Scientist: How does a small helical protein grip a surface where greasy patches lie among charged side chains and exposed backbone? The target is a VapC family toxin from a type II toxin-antitoxin system of Lichenihabitans, and the starting design is an 87-residue minibinder.

Target sequence: MKAVLIDTHALAWGLYASRRLSNVARTTIGEAENVFVSPASLYEMAHKVRLGKWPEMAPFLPNLIDELVEQGIEMVQLDAKICVLAGSMAWPHRDPFDRLLATTALSHAVPIVSADSIFDGIVSRIW

Starting binder: MSKIEKIRAMIKEYDEDADSLEEWVEEEFAAGKERAAKRFTRNRIKTVKISREWLKEQAEEAGSEELVKKAEELGKKYKKLFEKLLQ

Backbone model:
């Protein structure tokens, strides 16, 4: 597997709850030459921790970027074109983070590692 | 759910994660995917330490010697596991 984009929850589970990853997801992450993550996922995690909705991620936030770099995870750009396309895409799913992730995966021509079947039919999904 | 109950549930989650990691790694070794399984497992060494130290701090703040000891036991379980899997 050359490259994949990992979604927000799969990224988080890789840090603190790897049993929630499917066997395929764990193997894909271990075999991939590049594991990409979007800054949108980093914002989502930090936001939910601040609101008290994701305490398991709290210990990772102080050094999150360094931890991801140490694991060889690459933070791709969330450029203006991706943002406009995500906001405009003909997809009825409303979640802005999922829309940004789908557009990012499409822009890089990579599948998404995600447990969420909402991505089926929009971007190739690994789970 | 009280703070104590939340800490206890998270320790249980990580304990079950150790068992799941071992099972998956052994399956990957049997399938000839040793390099990728070891890479994933090595990344878990540091992240497990971060989680365990944080849980211990939370247990100390909550005043629970029981949960402090459970967090320490979890660390020993993972140390044995990593030594087994990465030798």
């Amino acid at each position: 597997m050359k490259a994949v984009l990992i979604d927000t929850h799969a990224l988080a589970w890789g840090l603190y709850a790897s049993r929630r990853l499917s066997n395929v997801a764990r193997t894909t992450i271990g075999e991939a030459e590049n594991v990409f993550v979007s800054p949108a996922s980093l914002y989502e995690m930090a936001h939910k921790v601040r609101l008290g909705k994701w305490p398991e991620m709290a210990p990772f936030l102080p050094n999150l970027i360094d931890e991801l770099v140490e694991q060889g995870i690459e933070m791709v750009q969330l450029d203006a074109k991706i943002c406009v396309l995500a906001g405009s895409m003909a997809w009825p799913h409303r979640d802005p983070f999922d829309r940004l992730l789908a557009t990012t995966a499409l822009s890089h021509a990579v599948p998404i590692v995600s447990a969420d079947s909402i991505f089926d039919g929009i971007v190739s999904r690994i789970w | 759910m009280s703070k104590i109950e939340k800490i206890r549930a998270m320790i249980k989650e990580y304990d079950e994660d150790a068992d799941s990691l071992e099972e998956w790694v052994e399956e990957e070794f049997a399938a000839g995917k040793e390099r990728a399984a070891k890479r994933f497992t090595r990344n878990r060494i540091k992240t497990v330490k971060i989680s365990r130290e944080w849980l211990k701090e939370q247990a100390e703040e909550a005043g629970s010697e029981e949960l402090v000891k459970k967090a320490e036991e979890l660390g020993k379980k993972y140390k044995k596991l990593f030594e087994k899997l990465l030798q």

Colleague: It has to cover nonpolar surface without stranding polar groups. The structures and outcomes here are all model predictions, so experiments could disagree.

Scientist: Each round alters the working design, the best binder so far. How would you characterise binding with E13L/I50F?

Colleague: Greatly impaired, the predictions say. In the binder's first helix, Glu13 forms salt bridges with target Arg19 and Arg20, whereas leucine lies against target Tyr16. In the second helix, Ile50 rests on target Pro59 and Phe60, whereas phenylalanine meets target Asn63. Either substitution could be responsible.

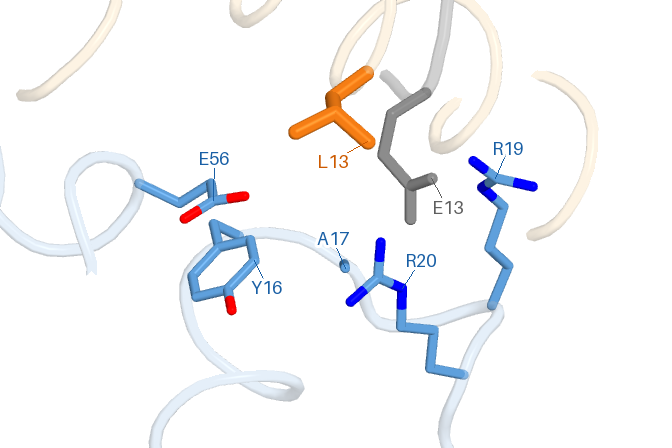
E13L near target Tyr16, Arg19 and Arg20, with the old side chain gray, the new one orange and target residues blue. Throughout, dashed lines are the polar contacts of just the one model drawn; the description keeps to bonds found in a majority of the models.

Scientist: If E28P/K33Y were the only difference, would binding stay the same?

Colleague: No, it is predicted to fall sharply, and the pose shifts. Proline, which tends to disrupt helices, loses Glu28's hydrogen bond to target Thr27. In the binder's loop, tyrosine trades Lys33's contact with that threonine for a hydrogen bond to the backbone of target Arg26.

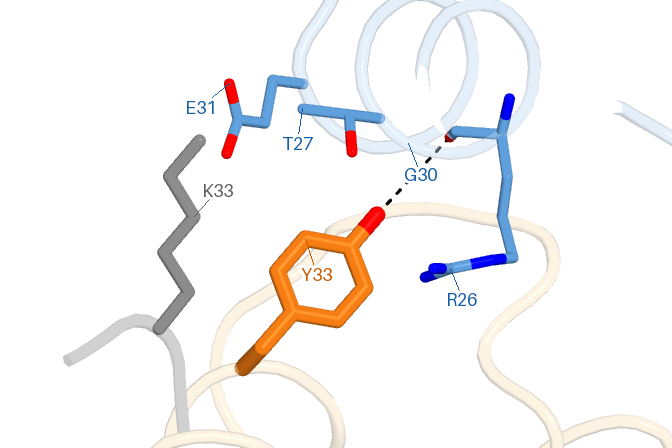
K33Y near target Arg26 and Thr27, with the old binder laid onto the new pose.

Scientist: If we introduce E13F, should we expect improvement?

Colleague: No, expect a steep decline. The ring lies against target Ala17, Arg19 and Arg20 but cannot form glutamate's salt bridges. Nonpolar contact seems a poor exchange beside this positively charged loop.

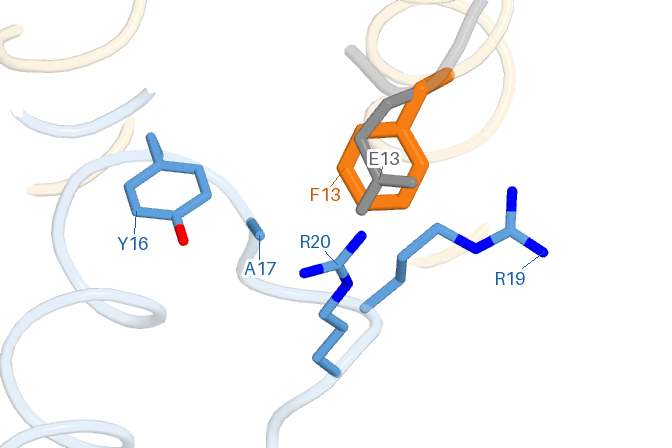
E13F beside target Ala17, Arg19 and Arg20.

Scientist: Would swapping to W24F/N43L give us a better binder?

Colleague: No, it is a predicted setback. Phenylalanine keeps Trp24's contacts with target Asn23 and Arg26. Leucine, like Asn43, touches target Gln71, and adds a hydrogen bond through its own backbone. These contacts don't explain the decline.

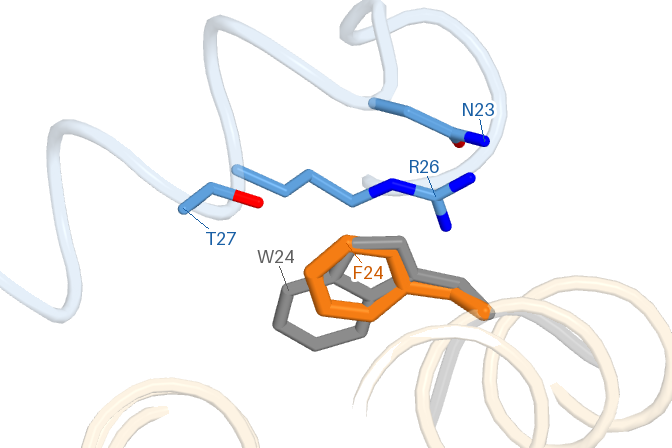
W24F beside target Asn23, Arg26 and Thr27.

Scientist: What is the binding outcome of I50L?

Colleague: Severely impaired in the model. Leucine loses Ile50's steady contact with target Pro59 and Phe60, and binder Trp54 leaves target Pro55. Leucine and isoleucine differ only in branching, so this patch probably selects for shape as well as greasiness.

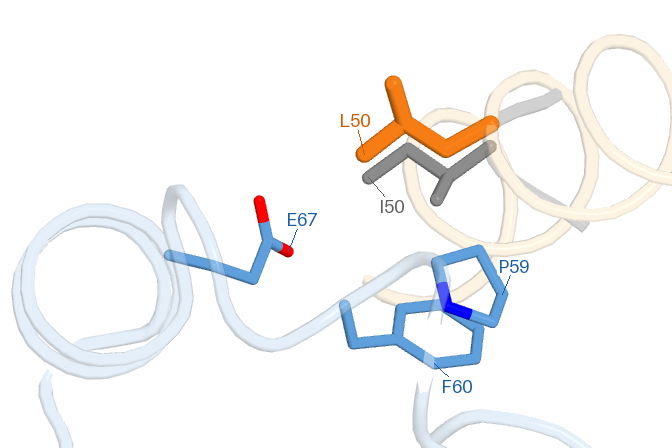
I50L near target Pro59, Phe60 and Glu67.

Scientist: With only E28Q changed, does binding hold steady?

Colleague: No, computed binding decreases. Glutamine hardly reaches target Thr27, to which Glu28 hydrogen-bonds. The neutral amide may be a weaker acceptor for that hydroxyl than the carboxylate.

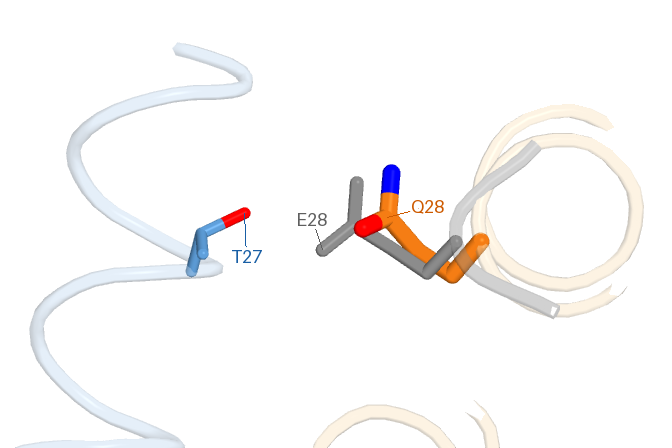
E28Q beside target Thr27.

Scientist: Should we expect E28V to help?

Colleague: No, expect a decline. Valine only grazes target Thr27, and its side chain cannot hydrogen-bond. As with glutamine, binder Phe40 also loses touch with target Ile29, so Glu28 may help seat the surrounding interface.

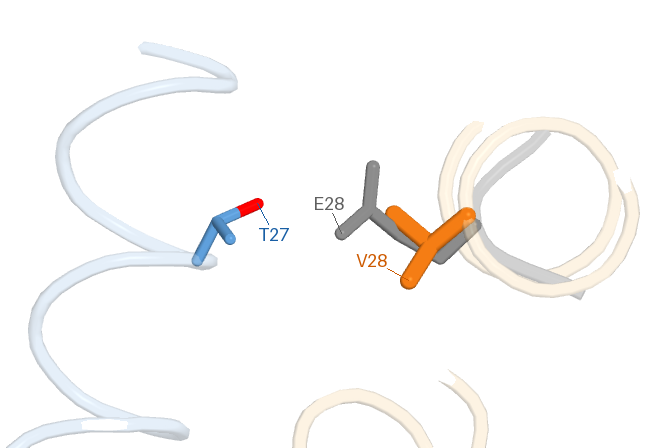
E28V beside target Thr27.

Scientist: Would moving to S51A be a step forward?

Colleague: Yes, a predicted improvement, and it becomes the working design. Ser51 merely brushes target Tyr16 and Phe60, and alanine brushes target Pro59 and Phe60. Alanine may stabilise the second helix, but the contacts offer no clear explanation.

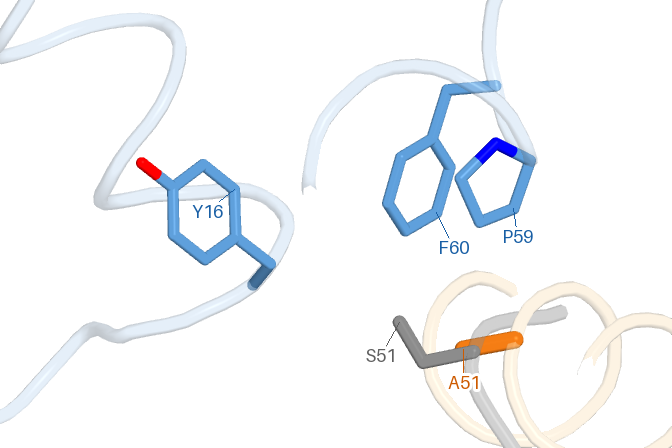
S51A near target Tyr16, Pro59 and Phe60.

Scientist: Building on Ala51, how does E13L/I50E fare?

Colleague: Predicted binding is far poorer, and the variant has no reliable placement, so its contacts are unknown. Leucine removes the charge that pairs with target Arg19 and Arg20, while glutamate puts a charge where Ile50 meets nonpolar surface. Both are plausible liabilities.

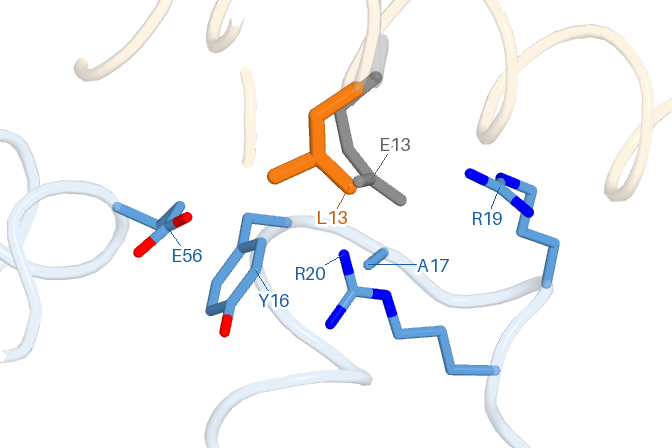
E13L near target Tyr16, Arg19 and Arg20, with the variant laid onto the earlier design's pose.

Scientist: If D17L were the sole difference, would binding be unchanged?

Colleague: No, it drops heavily in the model. Binder Asp17 hydrogen-bonds to target Ser18 and to the backbone of Ser18 and Arg19. Leucine touches target Ala17 and Arg19 without those bonds, probably leaving the loop's polar groups short of partners.

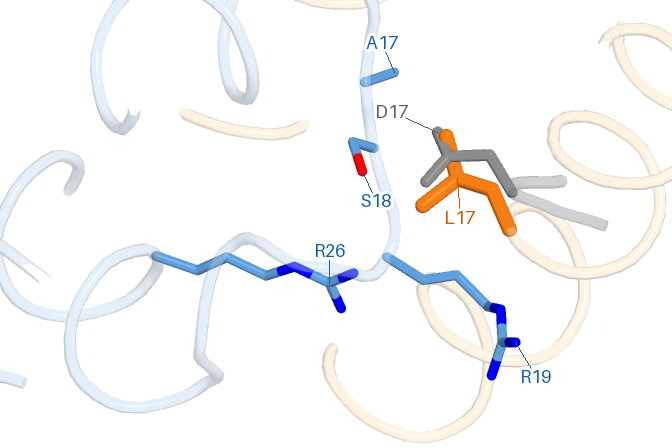
D17L beside target Ala17, Ser18 and Arg19.

Scientist: If we introduce Y14F/K46E, should the binder improve?

Colleague: No, a decline is expected. Phenylalanine preserves Tyr14's contact with target Tyr16. Lys46, however, forms salt bridges with target Glu67 and Glu70, and glutamate scarcely touches Glu67. Charge reversal is the likelier cause, though it isn't isolated.

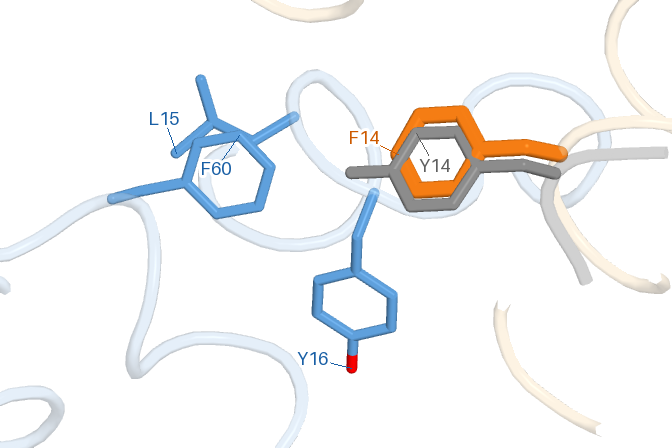
Y14F near target Leu15, Tyr16 and Phe60.

Scientist: Would trading the working design for Y14F/F40Q pay off?

Colleague: No, it is a major predicted setback. Phe14 touches target Tyr16 and now Phe60. Binder Phe40 nestles among target Ser18, Leu21, Arg26 and Ile29, while glutamine offers just a hydrogen bond to the Arg26 backbone. Losing that broad nonpolar contact probably hurts, although Y14F may contribute.

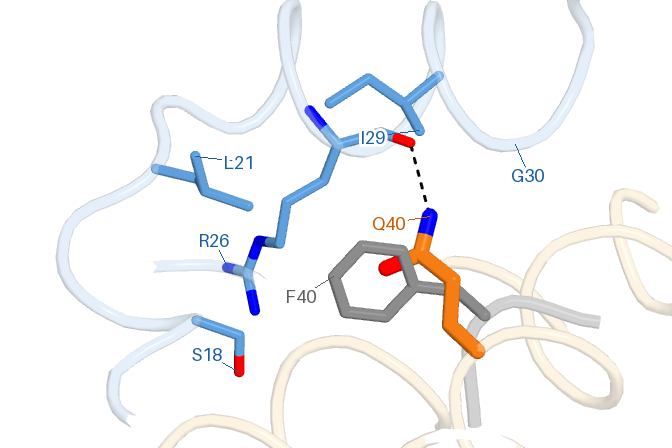
F40Q among target Ser18, Leu21, Arg26 and Ile29.

Scientist: How would you describe binding with A36H?

Colleague: Much weaker, by prediction. Binder Ala36 sits against target Gly30 and Glu31. Histidine touches target Thr27 and Gly30 and bonds to the Arg26 backbone, but binder Glu28 and Arg39 lose hydrogen bonds to target Thr27 and Ala32, respectively. The ring seems too bulky for such a close approach.

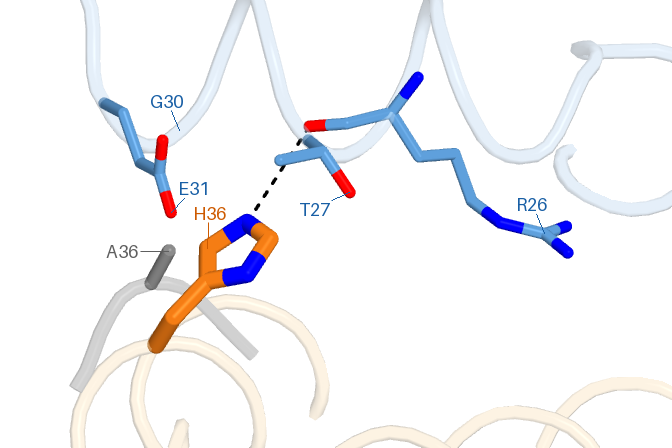
A36H beside target Arg26, Thr27, Gly30 and Glu31.

Scientist: Would binding remain the same with D17S/R44Q?

Colleague: Yes, about the same in the model, so the working design stands. Serine hydrogen-bonds to the backbone of target Ala17 and Arg19, and glutamine moves Arg44's backbone bond from target Leu15 to Gly14. Polar replacements seem able to do similar jobs, though opposing effects could cancel.

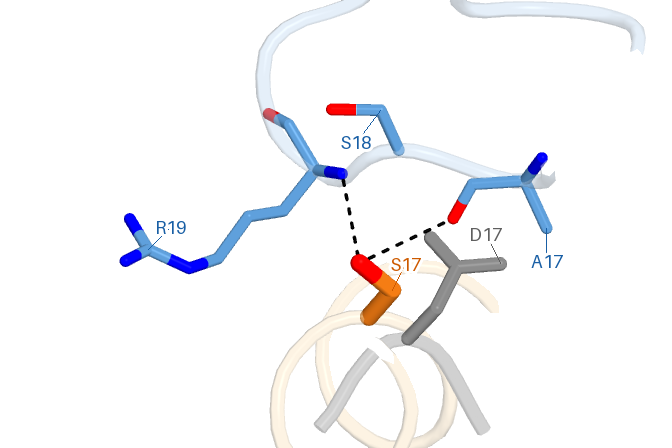
D17S beside target Ala17, Ser18 and Arg19.

Scientist: Should we expect a gain from Y78W?

Colleague: Yes, improvement is expected, and it carries forward. Neither residue at this third-helix position steadily touches the target. Elsewhere, binder Ser20 gains a hydrogen bond to target Arg26, and binder Arg44 to target Ser18. The larger ring may adjust the binder's own packing, but that is inference.

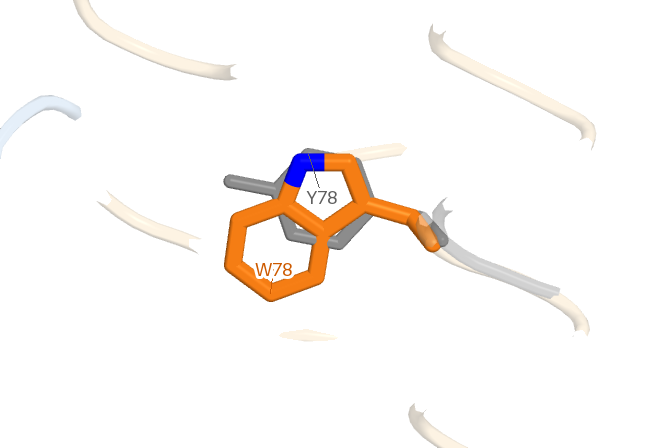
Y78W, with no target residue close enough to be drawn.

Scientist: With Ala51 and Trp78 in place, would switching to K46F/I50V be an advance?

Colleague: No, a large setback is predicted. Phenylalanine touches target Glu67 but forfeits Lys46's salt bridges to Glu67 and Glu70. Valine still meets target Pro59 and Phe60, with less surface to offer than isoleucine. Their effects can't be separated.

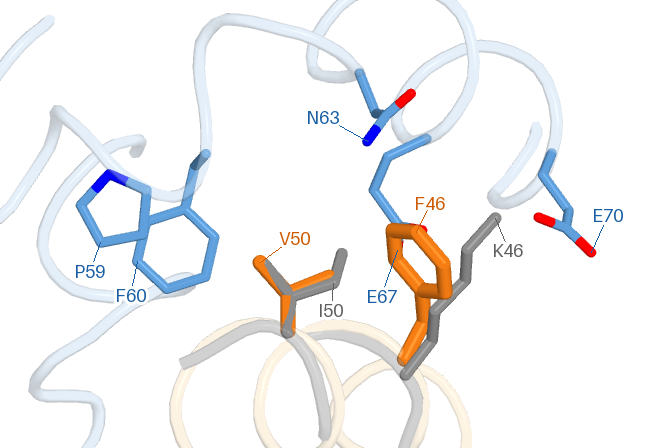
K46F/I50V near target Pro59, Phe60, Glu67 and Glu70.

Scientist: What does I50S do to binding?

Colleague: It greatly impairs it in the model. Small, polar serine loses steady contact with target Pro59 and Phe60, presumably leaving them poorly covered. A new hydrogen bond from binder Thr47 to target Glu67 doesn't rescue it.

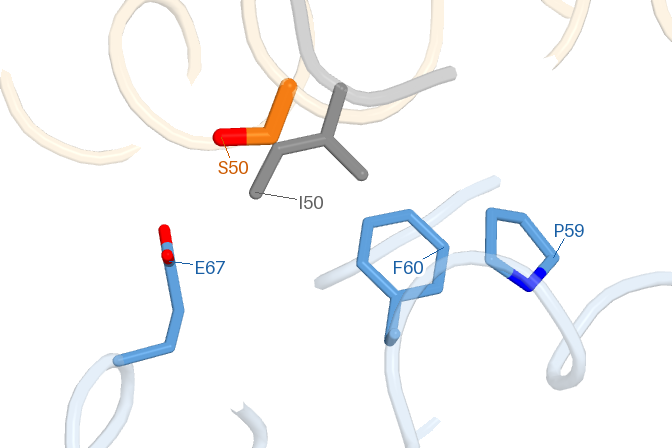
I50S near target Pro59, Phe60 and Glu67.

Scientist: If D17H/A51S were the only difference, would binding stay put?

Colleague: No, it is predicted to increase, and this becomes the working design. Like aspartate, histidine contacts target Ala17 and Ser18 and bonds to the Arg19 backbone, though the Ser18 hydrogen bonds go. The restored Ser51 only skims target Tyr16 and Phe60. Binder Trp24 gains a hydrogen bond to target Thr27, while binder Glu13 loses its bridge to target Arg19 and nears the like-charged Glu56, so that bridge appears dispensable. Neither substitution can take sole credit.

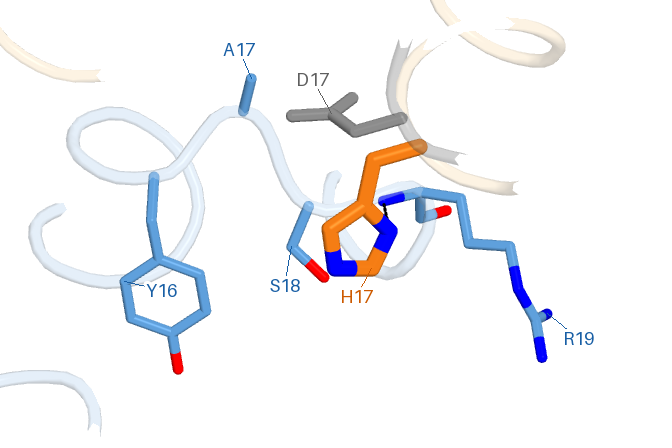
D17H beside target Ala17, Ser18 and Arg19.

Scientist: If we introduce W24E/R39L, should we expect better binding?

Colleague: No, expect a severe decline, with no dependable pose to inspect. Glutamate removes the Trp24 ring that lies on target Asn23 and Arg26 and bonds to Thr27. Leucine cannot reproduce Arg39's hydrogen bonds to the backbone of target Gly30 and Ala32. Either loss might matter.

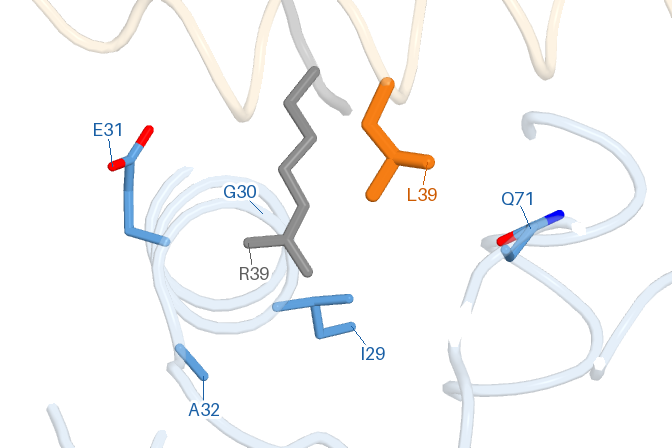
R39L near target Gly30, Glu31 and Ala32.

Scientist: Which design comes out best overall?

Colleague: The one carrying D17H/Y78W, with position 51 back at serine. It is predicted to bind far better than the start, with a confidently modelled interface in which Trp78 now touches target Ala17.

Final binder: MSKIEKIRAMIKEYDEHADSLEEWVEEEFAAGKERAAKRFTRNRIKTVKISREWLKEQAEEAGSEELVKKAEELGKKWKKLFEKLLQ

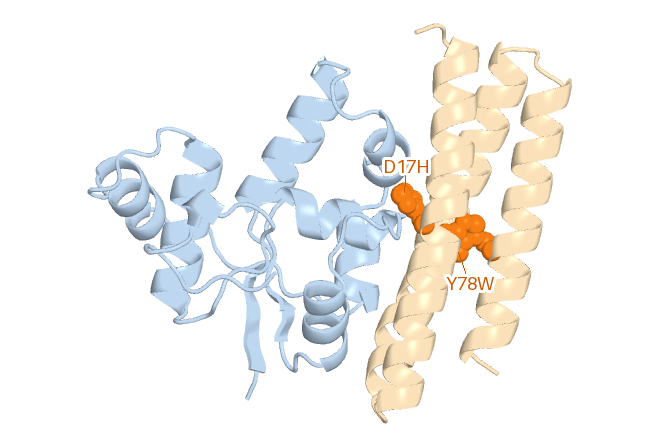
The final complex, with the target pale blue, the binder pale orange and side chains that differ from the start as orange spheres.

Scientist: So what does this target want from a binder?

Colleague: The predictions favor well-fitted nonpolar contacts bordered by polar partners. The clearest preferences are Ile50 on target Pro59 and Phe60, small Ala36 against target Gly30, Glu28 bonding to target Thr27, and a polar residue at binder position 17 that reaches the target's Arg19 backbone. Tryptophan is favored at binder position 78, perhaps indirectly.

Paired substitutions suggest, less firmly, keeping aromatic Phe40 against target Leu21 and Ile29, Trp24 on target Arg26, Arg39 bonding to target backbone, and positive Lys46 beside target Glu67 and Glu70. In the binder, the predictions argue against greasy residues at 13 or 17, bulk at 36, and replacing Glu28 or Ile50, even with close chemical relatives.